# Antibody Mutations at the Surface of a Bacillus YopX Protein

The target was a YopX family protein from Bacillus. Its site spanned strands, helices and loops, mixing aromatic side chains with charges of both signs. The binder was an antibody Fv, numbered sequentially along each chain.

Target sequence: MSIIKIRYAFRHKETGNIELKTYSIGQLEGRPARKLSPVFCEEFGYELINRDLYTGLKDKNGREIYDHDLAVFLGRTYTVCYFNGYYALTLNSSNINCIPLNSGIQIEVIGDVYQKPKVLGGAKR

Starting design: VH: QITLKESGPTLVKPTQTLTLTCTVSGFSLTLFNVHWIRQPPGKALEWLGVIYWDDDKSYNAAFMSRLTITKDNSKNQVVLTMNNMDPVDTATYYCARMADILMAFPYWGQGTLVTVSS VL: DIQMTQSPSSLSASVGDRVTITCKASQDIDENLAWYQQKPGKAPKLLIYDASKRLWGVPDRFSGSGYGTDFTFTISSLQPEDIATYFCQQGYSYPFTFGQGTKLEIK

The two are predicted to dock like this:
Amino acid sequence: MSIIKIRYAFRHKETGNIELKTYSIGQLEGRPARKLSPVFCEEFGYELINRDLYTGLKDKNGREIYDHDLAVFLGRTYTVCYFNGYYALTLNSSNINCIPLNSGIQIEVIGDVYQKPKVLGGAKR
Amino acid sequence: QITLKESGPTLVKPTQTLTLTCTVSGFSLTLFNVHWIRQPPGKALEWLGVIYWDDDKSYNAAFMSRLTITKDNSKNQVVLTMNNMDPVDTATYYCARMADILMAFPYWGQGTLVTVSS
Amino acid sequence: DIQMTQSPSSLSASVGDRVTITCKASQDIDENLAWYQQKPGKAPKLLIYDASKRLWGVPDRFSGSGYGTDFTFTISSLQPEDIATYFCQQGYSYPFTFGQGTKLEIK
């Protein structure tokens, strides 16, 4: 049975720096969302921009695969997205020609959509 | 400027109740959680418990039967009460504020040494 | 409870040396590990969080690495002011637990 984990993505409002923080179900039950300080991210100038579920799968190197990860499969880079009951490798976050994720697919996670904007988006300063 | 300062008796006899007060400034107890952590001389730190911004609490199971943490938001005070003190409870007691985005403690009081002896 | 085991328990090194301290968790804690410096009579000082991230104002010579159960803390070039006890802390689950510490001395 897969462990339930959530990755919180925070962006610093002034610098654009990204902080990713993962919580397991065990951590969340001991600190439910209302038990975290209500201003825990704002204290340092951050805002929450997304929460990504752990897919329950690991890549070929044992790295955990999250929603909104960037992954290479057969030489091409995809974005991991959730569609109506399953996670898939997608192009431009579209469900057209997507490849469903399962334990038999050999992918390599190379980043995520938050910290890897430089493909053609450019880095924020 | 965030500060925490522990105050209370430095000598307690076995079986007595310890009461320590943590006075905070630079942040609101209605917005942040405050933890109690102790360090016996020459030994590892031991996490005792936390009081949350909404007055809820979590305690280390090893101390739960004799430990109470309370607070007064308007006085900026968090209070530790530990019953039935024993010489093994001799330690420096700290209050600390976690930064939840770090899951670690960037802010500590200076600590107060509490000695439990006859 | 998650047990944190440090090694070595004490260490002597010369100024300019590279110093390495390890911390092992009794179960997988992902990256939820912090490193502290503590000088005699003082409260702990946070240096590293999330296994490898330096807190603001911490000198570059301090670094950390690891994921899962095995973690490493490194001082790249030891300075005289680095004499202290160093210890790890898991932030994965209550009760938060700490390593027993490594006492660092300059010879």

All structures and binding outcomes were computed predictions, not measurements. The starting design had no reliably modeled position on the target.

## VH F32N/N33P/D54Y

With VH F32N/N33P/D54Y in place, the complex was predicted to be less stable than the starting one. CDR-H1 lost an aromatic ring and gained a rigid proline, while CDR-H2 lost a negative charge. Neither design docked convincingly, so contacts could not explain the decline.

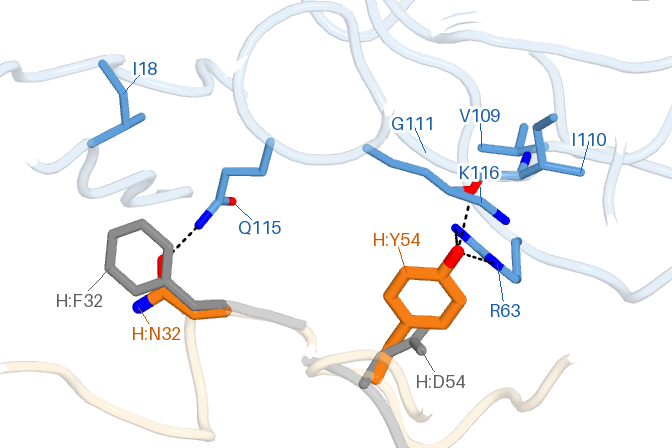
VH F32N and D54Y near target Ile18, Arg63 and Gln115, with the old binder laid onto the new pose (old side chains gray, new ones orange, target residues blue). In every panel, a dashed line is a polar contact in that particular model; some don't hold up in repeat predictions, and the text doesn't count them.

## VH W53D

VH W53D likely made a poorer binder than the starting design. A small acid replaced a broad indole in CDR-H2, possibly sacrificing nonpolar surface, but the binding geometry remained uncertain.

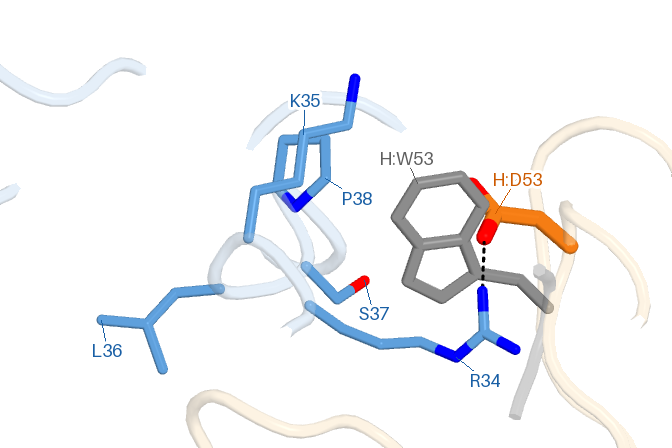
VH W53D beside target Leu36, Ser37 and Pro38.

## VH D54N

When VH D54N was introduced, the modeled complex was weaker. Asparagine preserved the size of aspartate without its charge, suggesting that the charge mattered, although no partner could be assigned.

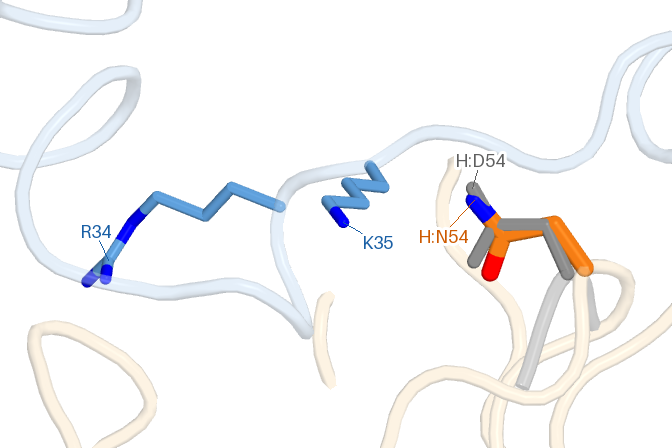
VH D54N near target Arg34 and Lys35.

## VH M98D

Under VH M98D, the interface was expected to weaken. The mutation put a carboxylate in place of a flexible, nonpolar CDR-H3 side chain. No dependable contacts were available to show why this hurt.

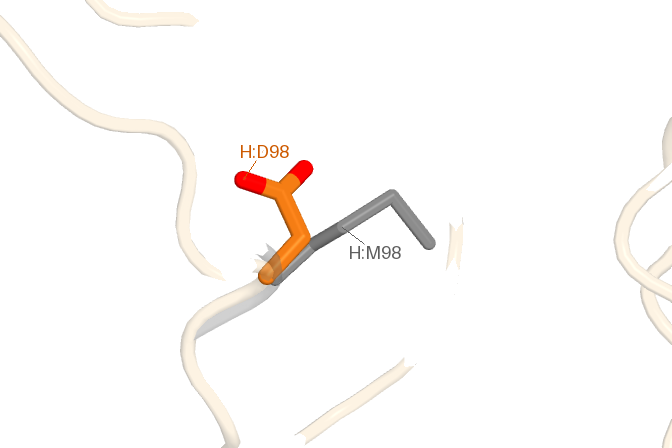
VH M98D with the old binder laid onto the new pose and no target residue close enough to draw.

## VH N33D/D54N and VL Y92R

The mutant combining VH N33D/D54N with VL Y92R was predicted to bind worse and was dropped. Charges changed in three loops at once and the docking stayed unresolved, leaving the cause open. The starting sequence remained the best design so far.

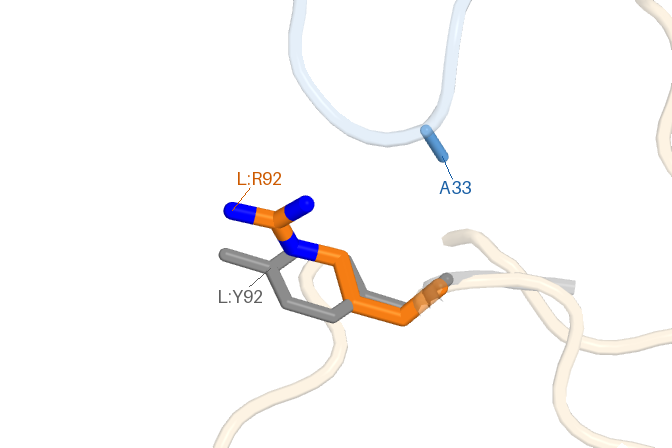
VL Y92R near target Ala33, with the old binder laid onto the new pose.

## VL D30M

With VL D30M, predicted binding improved greatly. The Fv now took a well-defined position, with the CDR-L1 methionine lying against target Lys5, Thr22, Tyr23 and Ser24. Aspartate is costly to strip of water, whereas a flexible, uncharged chain could plausibly settle against the nonpolar parts of these residues. The mutation was carried forward.

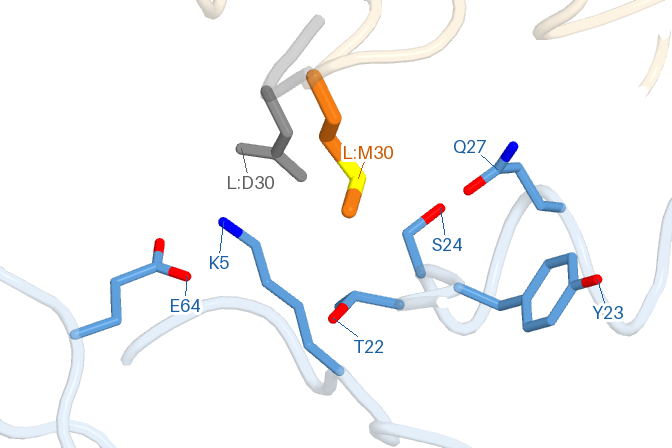
VL D30M among target Lys5, Thr22, Tyr23 and Ser24.

## VH I101A/Y107D and VL G91S

Once the binder acquired VH I101A/Y107D and VL G91S, the computed complex was far less stable than that of the best design so far, and its orientation became uncertain. VH Ile101 had rested against target Phe10, Phe40 and Phe44, whereas VH Tyr107 had only grazed target Glu43 and Phe44, and VL Gly91 target Gln27. Shortening the isoleucine probably cost hydrophobic packing, but its share of the loss was not isolated.

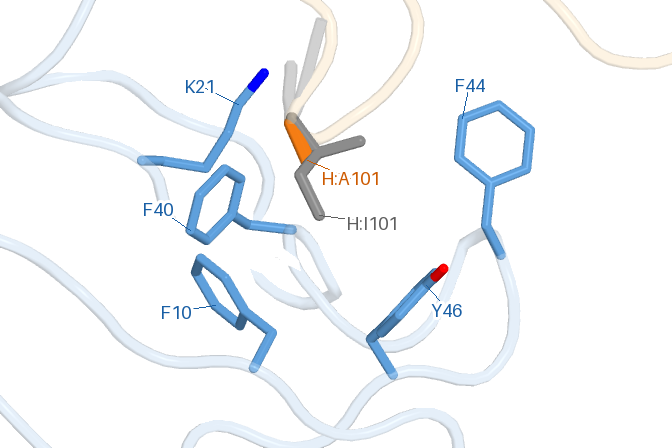
VH I101A near target Phe10, Phe40 and Phe44, with the mutant laid onto the earlier design's pose.

## VL M30Y

VL M30Y likely gave a much poorer binder than the best design so far. Methionine's fit against target Lys5 and Thr22 through Ser24 gave way to an ill-defined complex. Since both aspartate and tyrosine fared badly here, removing the charge was apparently insufficient: the surface seemed to suit a slender, adaptable side chain.

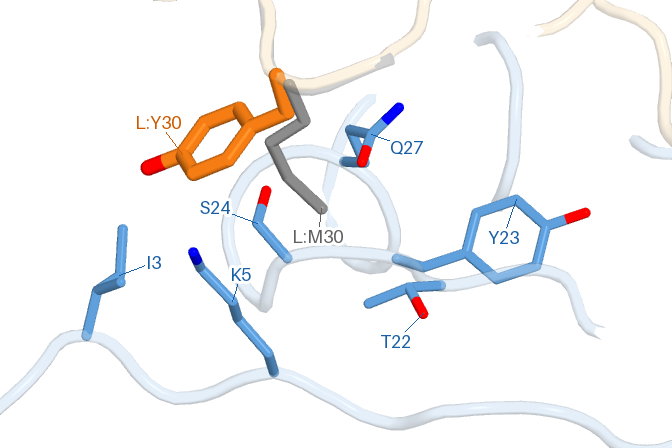
VL M30Y near target Lys5, Thr22 and Tyr23, with the mutant laid onto the earlier design's pose.

## VH Y107R

When VH Y107R was introduced, the predicted complex was weaker. Arginine formed a salt bridge with target Glu43, which tyrosine had merely brushed. Elsewhere, however, VH Phe32 lost its packing against target Ser37, and VH Ile101 against target Phe40. The new ion pair may have been too little compensation.

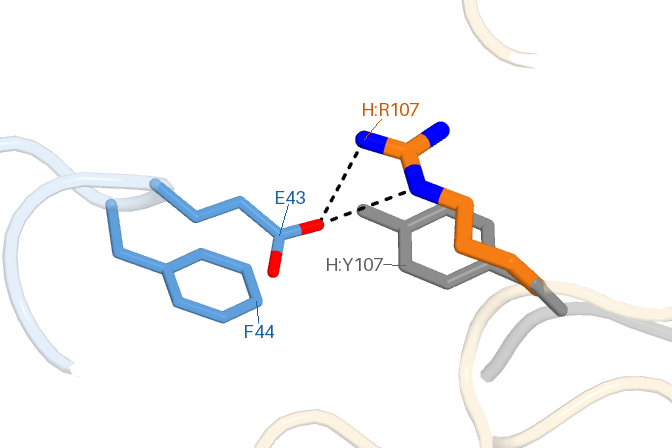
VH Y107R beside target Glu43 and Phe44.

## VH Y107N

Under VH Y107N, the modeled interface became much weaker, and the Fv could no longer be placed reliably. Tyrosine's marginal contact with target Glu43 and Phe44 did not explain so large an effect. Together with the arginine result, this suggested that the ring helped support the shape of CDR-H3.

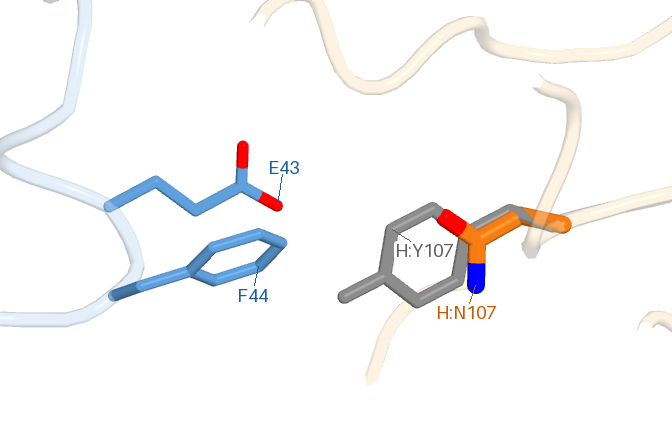
VH Y107N beside target Glu43 and Phe44.

## VH A99V

The VH A99V mutant was computed to bind worse and was set aside. Valine touched target Phe44 as alanine had, but VH Ile101 lost contact with target Phe40. The branched side chain may have nudged CDR-H3 out of its fit against the aromatic patch.

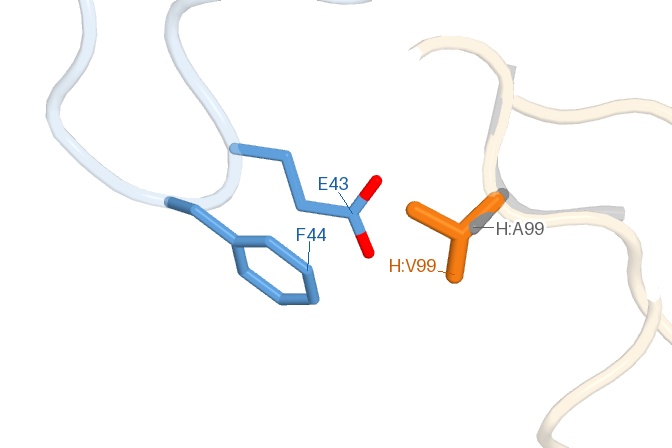
VH A99V next to target Glu43 and Phe44.

## VH Y52W

With VH Y52W, predicted binding weakened. Tyrosine had lain against target Arg31 and Lys35, while tryptophan retained only Lys35. VL Tyr92 gained packing with target Ser24, but VH Phe32 parted from target Ser37, as though the larger ring had shifted the seating of the Fv.

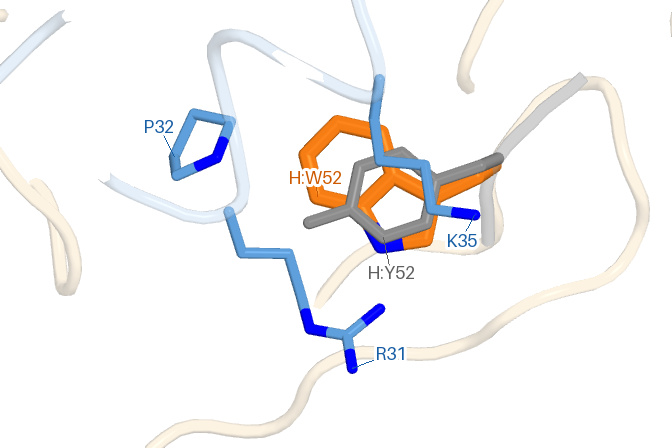
VH Y52W near target Arg31, Pro32 and Lys35.

## VH W53Y

With the binder carrying VH W53Y, the complex was expected to be about as stable as before. Tyrosine kept the contact with target Pro38 and exchanged a hydrogen bond to the target Leu36 backbone for packing against Ser37. VL Asp50 also lost its packing against target Lys21. Gains and losses apparently balanced, and tryptophan was retained.

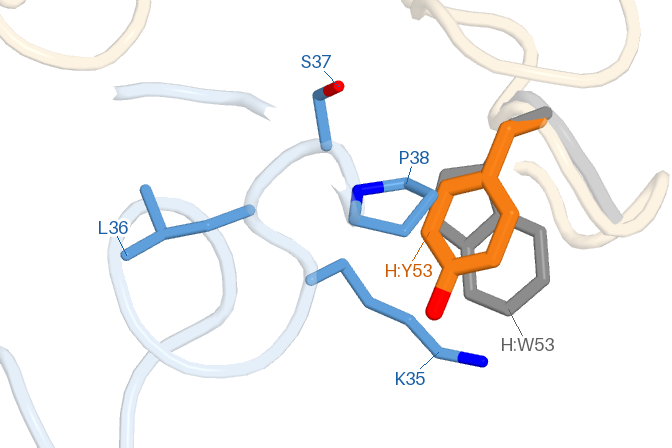
VH W53Y along target Lys35, Leu36, Ser37 and Pro38.

## VH N33D

VH N33D likely produced a poorer binder than the best design so far. Asparagine had hydrogen-bonded to the backbone of target Lys35, a residue that aspartate scarcely reached, and VH Phe32 lost contact with target Ser37. An amide can donate a hydrogen bond to a backbone carbonyl and a carboxylate cannot, which probably accounted for the difference.

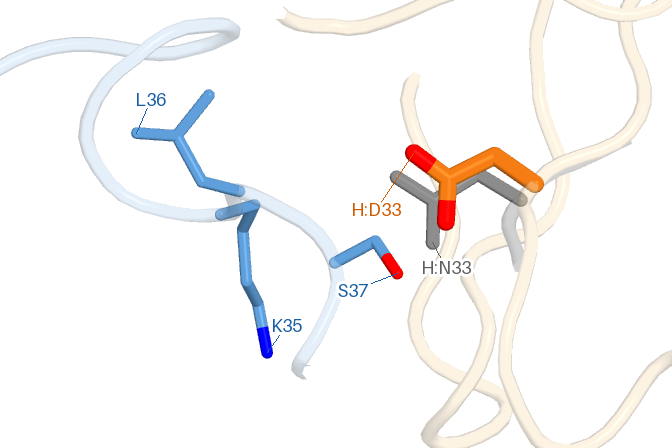
VH N33D beside target Lys35, Leu36 and Ser37.

## VH K57R/S58D/I101L

When VH K57R/S58D/I101L was introduced, the modeled complex was tighter. In CDR-H2, the backbone of VH Lys57 had hydrogen-bonded to target Arg31, while its replacement made only glancing contact. VH Asp58, however, packed against Arg31 and formed a salt bridge where serine had hardly touched.

In CDR-H3, VH Leu101 kept isoleucine's contacts with target Phe10, Phe40 and Phe44, added Lys21 and Cys41, and hydrogen-bonded to Lys21 through its own backbone. Charge pairing and a better nonpolar fit could each have contributed, but neither was tested alone. All three mutations joined VL D30M in the best design so far.

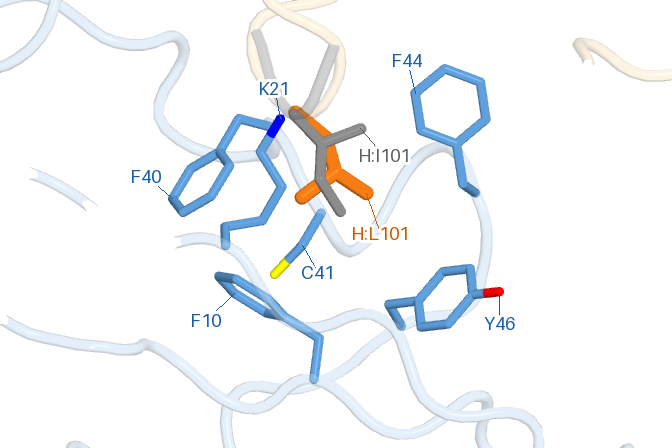
VH I101L among target Phe10, Lys21, Phe40, Cys41 and Phe44.

## VH P106L

Under VH P106L, the predicted interface became stronger. Proline had made no persistent contact, whereas leucine reached target Phe44. VH Asp100 also gained packing against target Phe40, and the VH Leu102 backbone a hydrogen bond to target Lys21, although VL Glu31 lost its bond to the target Thr22 backbone. Added nonpolar surface and release of proline's constraint may both have helped seat CDR-H3. The mutation was kept.

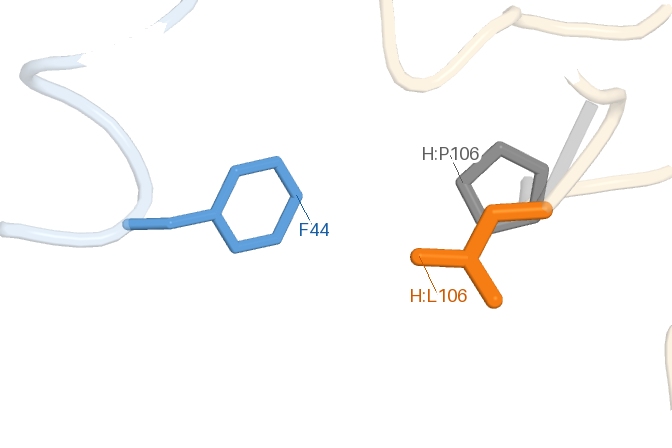
VH P106L beside target Phe44.

## VL D30M with VH K57R/S58D/I101L/P106L

The best design overall combined these five mutations. It had a well-defined modeled interface and was predicted to bind far better than the start.

Final design: VH: QITLKESGPTLVKPTQTLTLTCTVSGFSLTLFNVHWIRQPPGKALEWLGVIYWDDDRDYNAAFMSRLTITKDNSKNQVVLTMNNMDPVDTATYYCARMADLLMAFLYWGQGTLVTVSS VL: DIQMTQSPSSLSASVGDRVTITCKASQDIMENLAWYQQKPGKAPKLLIYDASKRLWGVPDRFSGSGYGTDFTFTISSLQPEDIATYFCQQGYSYPFTFGQGTKLEIK

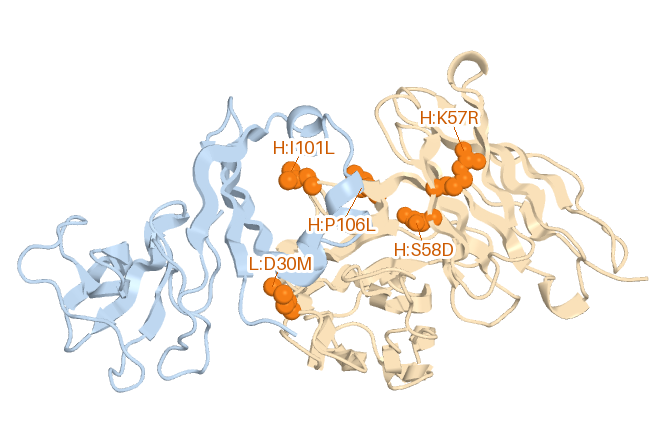
The whole final complex, with the target pale blue, the binder pale orange and side chains that differ from the start as orange spheres.

## What the target wanted from a binder

The predictions favored well-fitted nonpolar side chains in two places. VL Met30 suited the target strand surface around Thr22 and Tyr23. VH Ala99, Leu101 and Leu106 together covered the target's aromatic patch of Phe10, Phe40, Phe44 and Tyr46.

Around these, the favored model paired opposite charges. VH Asp54, Asp56 and Asp58 engaged target Arg31 and Lys35, VH Arg97 met target Glu43, and VL Asp50 and Lys53 met target Lys21 and Glu19, respectively. Along the target stretch from Lys35 to Pro38, the predictions favored a hydrogen-bond donor at VH 33 and an aromatic ring, tryptophan or tyrosine, at VH 53.

They disfavored aspartate or tyrosine at VL 30, extra bulk at VH 52 or 99, aspartate at VH 33, 53 or 98, and loss of the acid at VH 54. They also favored keeping VH Tyr107: little direct contact did not mean that a residue was free to change.